Substitutions in a nanobody against a putative restriction endonuclease

The target was a putative restriction endonuclease from Thermoflexibacter ruber: MHYRDEFSVLPQLSLELSGEKIIPDISIFPLMEYNWLFDEVRLTQPPLIVIEILSPKQSIDDLTDKISIYLNSGVKSYWVVIPTFKTIHIIYGNKQTATFLSGKIKDPATGVEIDMDEIFR

The starting nanobody, numbered sequentially along its chain, was: QVQLQESGGGLVEAGGSLRLSCLGSGLNPSFLVMGWFRQAPGKEREFVASILLVLGIINYADSVKGRFTISRDNAKNTVYLQMSSLKPEDTAVYYCAGIARGIGDVWGQGTQVTVSS

Structure prediction before any mutation:
Amino acid sequence: MHYRDEFSVLPQLSLELSGEKIIPDISIFPLMEYNWLFDEVRLTQPPLIVIEILSPKQSIDDLTDKISIYLNSGVKSYWVVIPTFKTIHIIYGNKQTATFLSGKIKDPATGVEIDMDEIFR
Amino acid sequence: QVQLQESGGGLVEAGGSLRLSCLGSGLNPSFLVMGWFRQAPGKEREFVASILLVLGIINYADSVKGRFTISRDNAKNTVYLQMSSLKPEDTAVYYCAGIARGIGDVWGQGTQVTVSS
């Protein structure tokens, strides 16, 4: 599987997905060779993977809605990171799930490998 | 205002079973995650099991897979840890933990589990 040199890792990117403006902690896109970056292009194209640290500010209903927004907008995998429990839950496809504890993780929907220790600095 | 309280700990022979309970209390507690950790004497606290309440996603530490079962009472803010085939290595203080909406991390006081050989 390819390393991140074959995809773009964008922290705190403002996205517009299905009419919703969202700023995920990490967005993973296919590697872009285009030398300039228009925020509009990145805002309107779904990333392959969205990664977020679970926030206690949201309700279960809010999280359920967010899962639906990401997956229905074309995001292949939504990663929910829970540092307290040292777990990462990946939600993809028709709400299929995979769970990992830490380290280098291969995304089940895209095959992209991500080292979680490197992504969050 | 939001609290977690464990119960069900005690002394048990190797090969035996125990069921731990963790009750979430307070004014309208709403948990996003609930689960269990443990800490043996002289060791770091380690993850045991968790439930992410959206979708009911369950995870276990490798050391307890197949022997422990986490479950939740949907009518209450209560999480259970059913422990079977207990080993002396499972001896520890077991802590309930959760992520409560609007608060963040919440920890219980712990309950002792001792497995005699």

All the structures and binding outcomes here were computational predictions, and none was measured in an experiment.

We began with the starting design as our reference, meaning the best design so far. G98V was predicted to bind far worse, and the model could not place the variant on the target with confidence. Gly98, in the binder's CDR3, had only grazed the target's Phe85. A branched side chain may have crowded this spot or strained a backbone shape that glycine allowed.

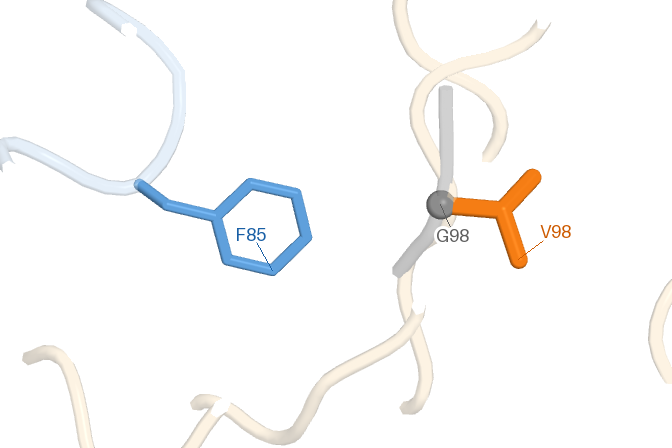
G98V laid onto the earlier design's pose near Phe85, with the old side chain gray, the new one orange and the target blue. Throughout, dashed lines are the polar contacts of just the one model drawn; the text follows the consensus of the predictions, so the two can differ.

G35I+S50Q was expected to hurt badly, again leaving no reliable pose. In the reference, the binder's Gly35 in CDR1 had brushed the target's Phe85, and Ser50 in CDR2 had rested against it. Both substitutions added bulk beside the same aromatic ring, so crowding was plausible, though we could not assign it to either one.

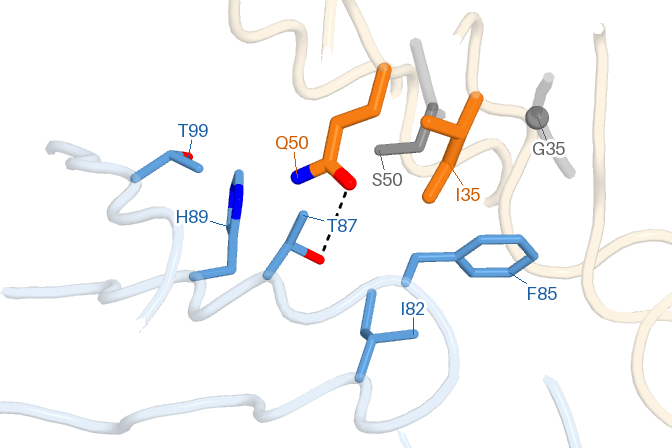
G35I+S50Q, with the target's Ile82, Phe85, Thr87, His89 and Thr99.

For F31I+G98N, too, the prediction was far worse binding with no dependable pose. The binder's Phe31 in CDR1 had made only glancing contact with the target's Ile60. Phe31 may have mattered, but both a hydrophobic and a polar replacement for Gly98 had now fared poorly, suggesting little tolerance for a side chain there.

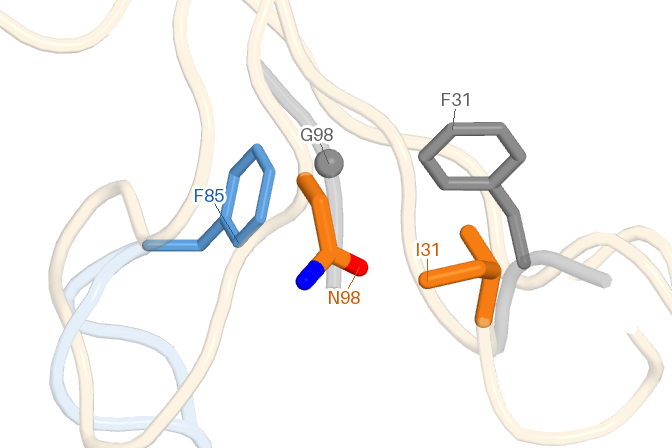
F31I+G98N laid onto the earlier design's pose, with the target's Phe85.

S50L+A100T was predicted to bind worse. The binder's Leu50 reached beyond the target's Phe85 to Thr87 and His89, while Thr100 in CDR3 skimmed the target's Pro56 just as alanine had. Elsewhere, contacts were traded: the binder's Leu55 gained the target's Ile67 and its Ile99 gained Thr84, but its Leu32 lost Pro56 and Ser59, and its Val54 lost Ile67. The added reach may have come at the price of a shifted fit.

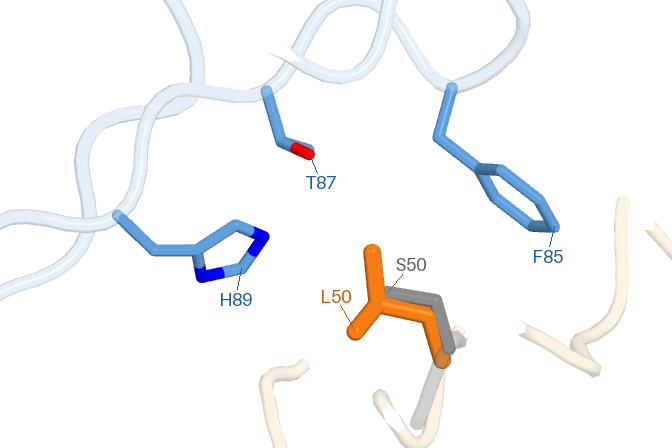
S50L, with the target's Phe85, Thr87 and His89.

With V33M+S50V, we saw far worse predicted binding and no trustworthy placement. The binder's Val33 in CDR1 had lain against the target's Ile82 and Phe85, and Ser50 against that same phenylalanine. Every variant that enlarged Ser50 had fared worse, consistent with limited space, although each carried a second substitution. The starting design remained our reference.

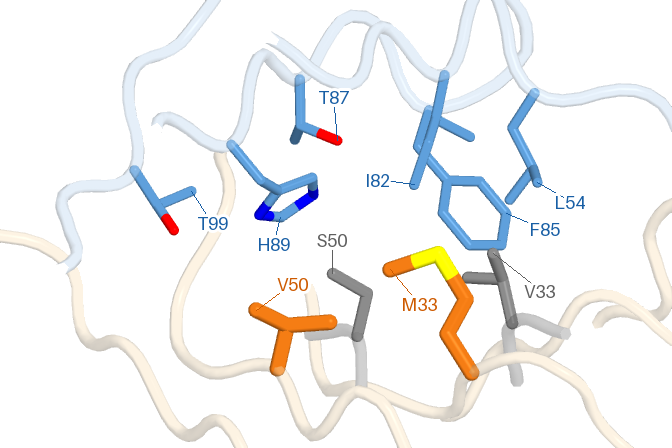
V33M+S50V, with target residues including Ile82, Phe85, Thr87 and His89.

I58P was expected to help. The binder's Ile58 in CDR2 had no lasting contact with the target, and proline came only lightly against the target's His89 and Thr99. Next door, however, the binder's Asn59 gained hydrogen bonds to the target's Thr87 and the backbone of Phe100, while the binder's Leu32 picked up the target's Gln58. Proline restricts the backbone, so it may have held its neighbor in a useful position. This variant became the reference.

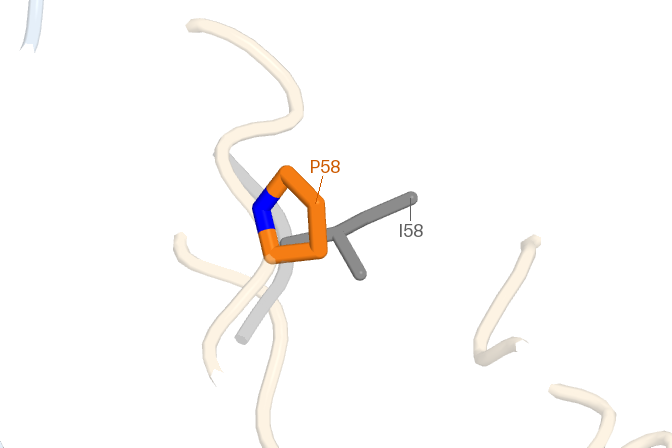
I58P, with no target residue close enough to be drawn.

I103V left predicted binding about the same. Neither isoleucine nor valine at this position in the binder's CDR3 kept up a contact with the target, so trimming a methyl group apparently cost little. We kept Ile103.

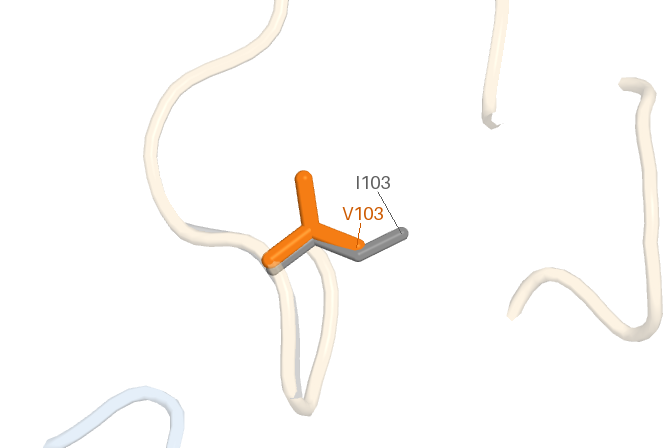
I103V, with no target residue near enough to appear.

N59L+A100G was predicted to bind far worse. The binder's Leu59 touched a broad patch of the target's strands, at Thr87, His89, Thr99, Phe100 and Leu101, but its side chain could not make asparagine's hydrogen bonds. Gly100 still grazed the target's Pro56. The binder's Phe47 gained the target's Thr87, and its Leu32 lost Gln58. Wider hydrophobic contact may have been a poor exchange for polar pairing, though the glycine could also have loosened CDR3.

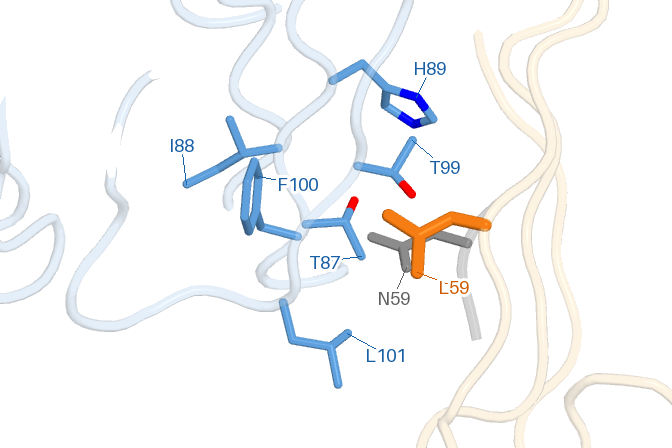
N59L, with the target's Thr87, Ile88, His89, Thr99, Phe100 and Leu101.

The predictions had I99V+R101Q binding better. In the binder's CDR3, Val99 kept isoleucine's contact with the target's Pro56 and exchanged Phe85 for Thr84. Gln101 lay against the target's Gln58 and Ser59 as arginine had, so those contacts did not need a positive charge. The binder's framework Phe47 gained the target's Thr87, while its Asn59 lost the hydrogen bond to that threonine and its Leu32 lost Gln58. These mixed changes did not clearly explain the gain. Both substitutions went into the new reference.

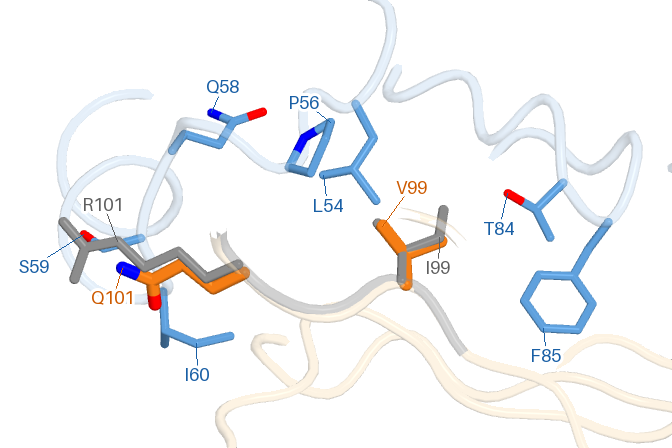
I99V+R101Q, with target residues including Pro56, Gln58, Ser59, Thr84 and Phe85.

L55V was expected to hurt. The binder's Leu55 in CDR2 had bridged the target's Ile67, on a helix, and Ile91, on a strand. Valine lost Ile91 and only just reached Ile67, and the binder's Val99 also came away from the target's Thr84. Since both side chains are hydrophobic, the likely issue was length: leucine spanned a gap that valine could not.

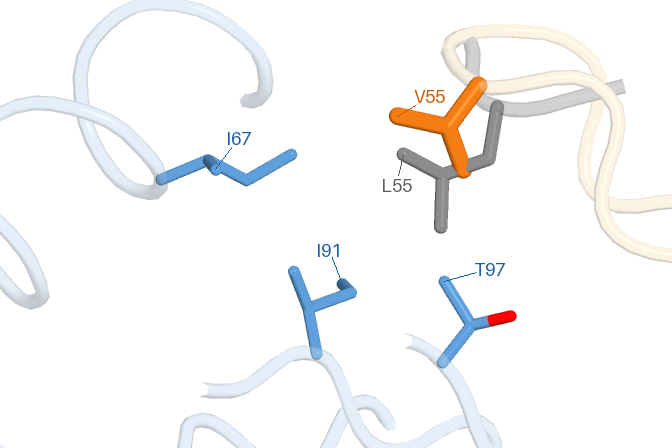
L55V, with the target's Ile67, Ile91 and Thr97.

N59T+D105G gave far worse predicted binding. The binder's Thr59 touched the target's His89 and Thr99 but lost Thr87 and the hydrogen bond to the Phe100 backbone. In CDR3, Gly105 gave up aspartate's hydrogen bond and close contact with the target's Thr84, and the binder's Phe47 left Phe85. With polar anchors removed at separate sites, we could not divide the blame. Still, neither leucine nor threonine had reproduced the backbone bond of the binder's Asn59.

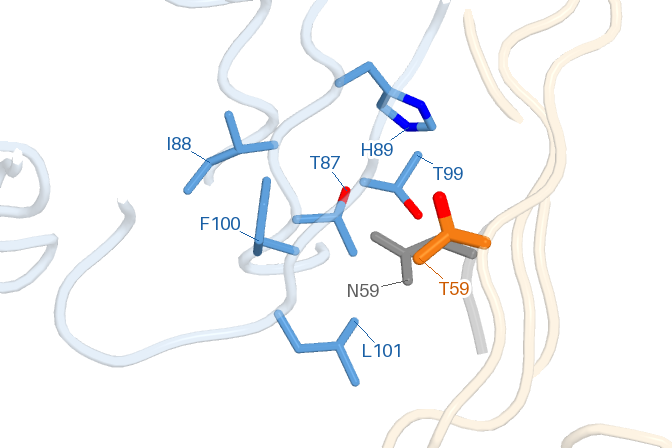
N59T, with target residues including Thr87, His89, Thr99 and Phe100.

V33A+L53M was predicted to bind better. The binder's Val33 had touched the target's Leu54, Ile82 and Phe85, whereas alanine kept only Ile82. Met53 in CDR2 brushed the target's Ile60, where leucine had made no persistent contact. Nearby, the binder's Leu32 gained the target's Pro56 and Gln58, and its Leu52 gained Val80. A smaller residue at position 33 may have let these leucines settle closer, which also fit the earlier result with methionine there, but Met53 could have contributed. We carried both forward as the reference.

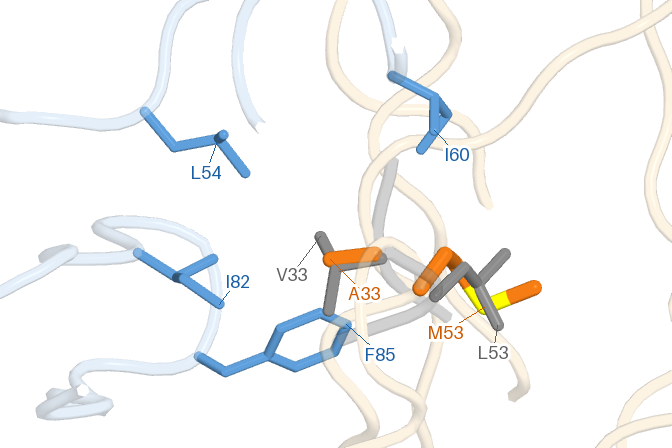
V33A+L53M, with the target's Leu54, Ile60, Ile82 and Phe85.

L32M+L52R was expected to hurt severely, and no convincing pose emerged. The binder's Leu32 in CDR1 had nestled against the target's Leu54, Pro56, Gln58, Ser59 and Ile60, while Leu52 in CDR2 had covered Val80, Ile82 and His89. A charged arginine seemed ill suited to that largely hydrophobic strand surface, although the more flexible methionine might also have disturbed the fit.

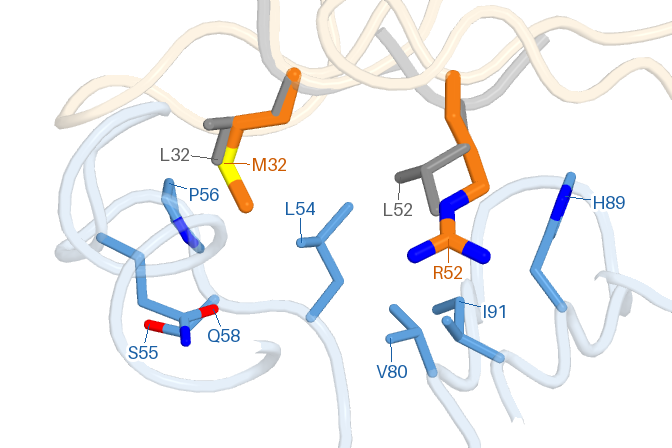
L32M+L52R laid onto the earlier design's pose, with target residues including Leu54, Pro56, Val80 and His89.

On its own, L52T was predicted to bind far worse. The shorter, more polar threonine kept the target's His89 but lost Val80 and Ile82. The effect spread, as the binder's Leu32 lost the target's Gln58 and Ser59, and its Val54 lost Leu63. Taken with the arginine variant, this suggested that the binder needed a hydrophobic side chain of about leucine's reach at position 52.

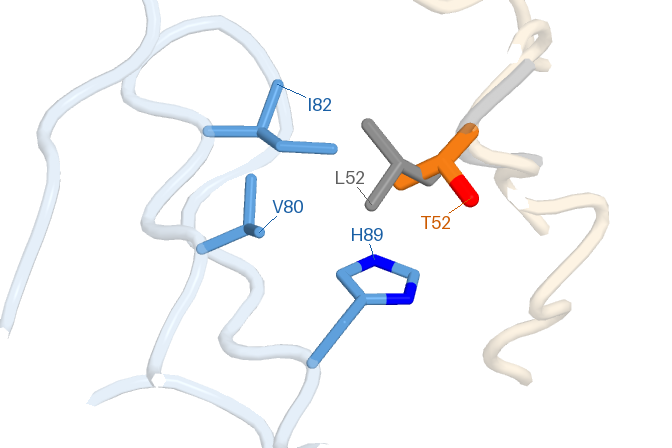
L52T, with the target's Val80, Ile82 and His89.

S30D+I103L was expected neither to help nor to hurt appreciably. In the binder's CDR1, Asp30 lost serine's faint contact with the target's Ile60, and in CDR3, Leu103 skimmed the target's Pro56 as isoleucine did in this reference. Both positions appeared peripheral, and neither substitution was kept.

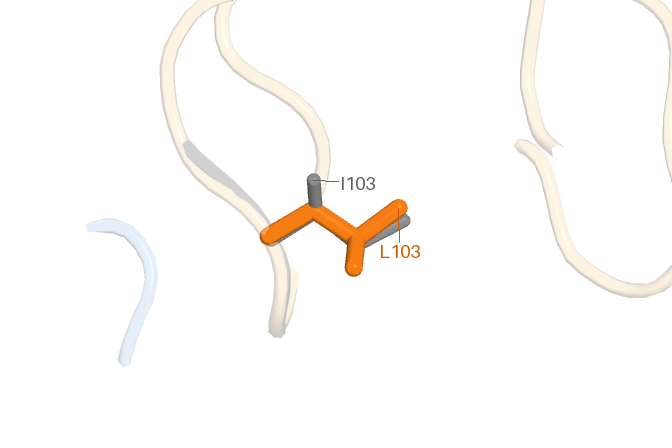
I103L, with no target residue within drawing range.

For L32W+V54I, predicted binding was far worse. The binder's Trp32 gained the target's Leu63 and a hydrogen bond to the Gln58 backbone, but lost Pro56. The binder's Val54 in CDR2 had sat against Leu63, Thr64 and Ile67 on the target's helix, yet the larger isoleucine merely grazed Ile60 and Leu63. Although the binder's Ala33 gained the target's Phe85, its Leu52 lost Ile82, its Leu55 lost Ile67 and its Gln101 lost Gln58. The extra bulk of one or both substitutions may have levered the surfaces apart.

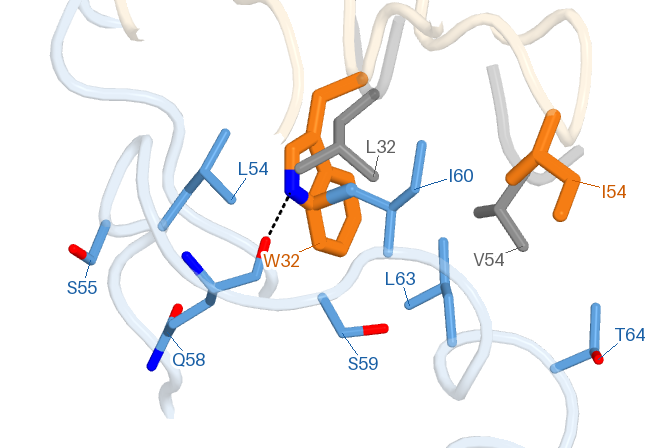
L32W+V54I, with target residues including Leu54, Gln58, Ile60, Leu63 and Thr64.

P29V+I103V made little difference to predicted binding. The binder's position 29, in CDR1, stayed clear of the target with either residue, and Val103 remained in light contact with the target's Pro56. The binder's Leu32 lost its own contact with Pro56, at no evident cost. The reference stayed as it was.

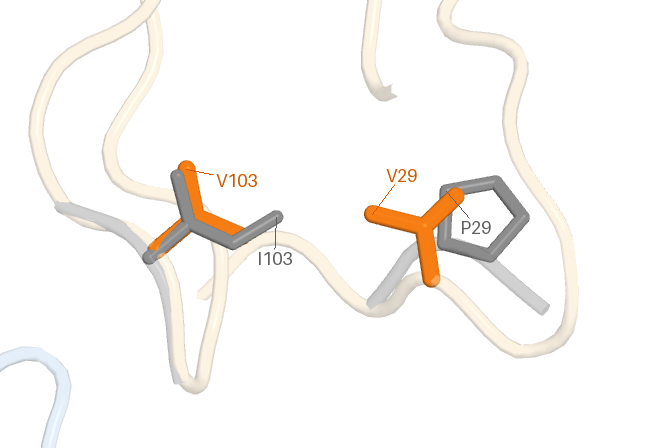
P29V+I103V, with no target residue lying close enough to show.

That left the reference carrying V33A+L53M+I58P+I99V+R101Q as the best design overall. It was predicted to bind far better than the start, with a confidently modelled interface, and its sequence was: QVQLQESGGGLVEAGGSLRLSCLGSGLNPSFLAMGWFRQAPGKEREFVASILMVLGIPNYADSVKGRFTISRDNAKNTVYLQMSSLKPEDTAVYYCAGVAQGIGDVWGQGTQVTVSS

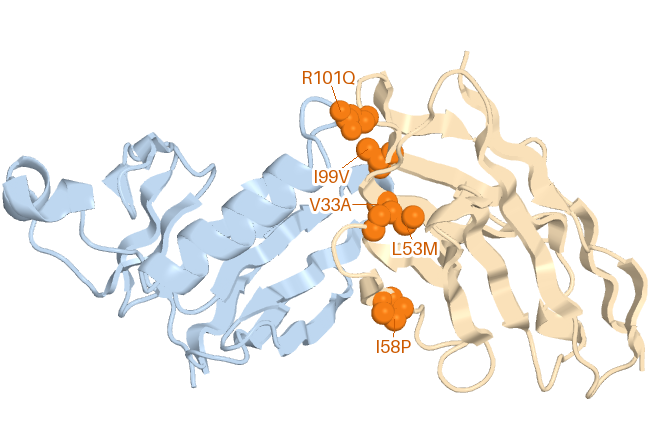
The final complex, with the target pale blue, the binder pale orange and the side chains that differ from the start as orange spheres.

So what did this target want from a binder? The predictions favored closely fitted hydrophobic side chains: the binder's Leu52 on the target's Val80, Ile82 and His89, its Leu55 spanning Ile67 and Ile91, its Val54 on the helix at Leu63, Thr64 and Ile67, and its Leu32 along the stretch from Leu54 to Ile60. Single substitutions gave the firmest evidence for the binder's Leu52 and Leu55. Around the target's Phe85, the favored arrangement combined the binder's aromatic Phe37 and Phe47 with small residues at positions 33, 35, 50, 97 and 98, though only Gly98 was tested alone.

The predictions also favored keeping polar anchors, with the binder's Asn59 bonded to the target's Phe100 backbone, its Asp105 to Thr84, and its Gly102 backbone to that of Pro56. Proline suited the binder's position 58, and valine and glutamine together suited 99 and 101, while 29, 30 and 103 tolerated the changes tried. The things to avoid, by these predictions, were bulk around the target's Phe85, a short polar or charged residue at the binder's position 52, a shorter one at 55, oversized side chains at 32 and 54 together, and giving up hydrogen bonds for wider contact.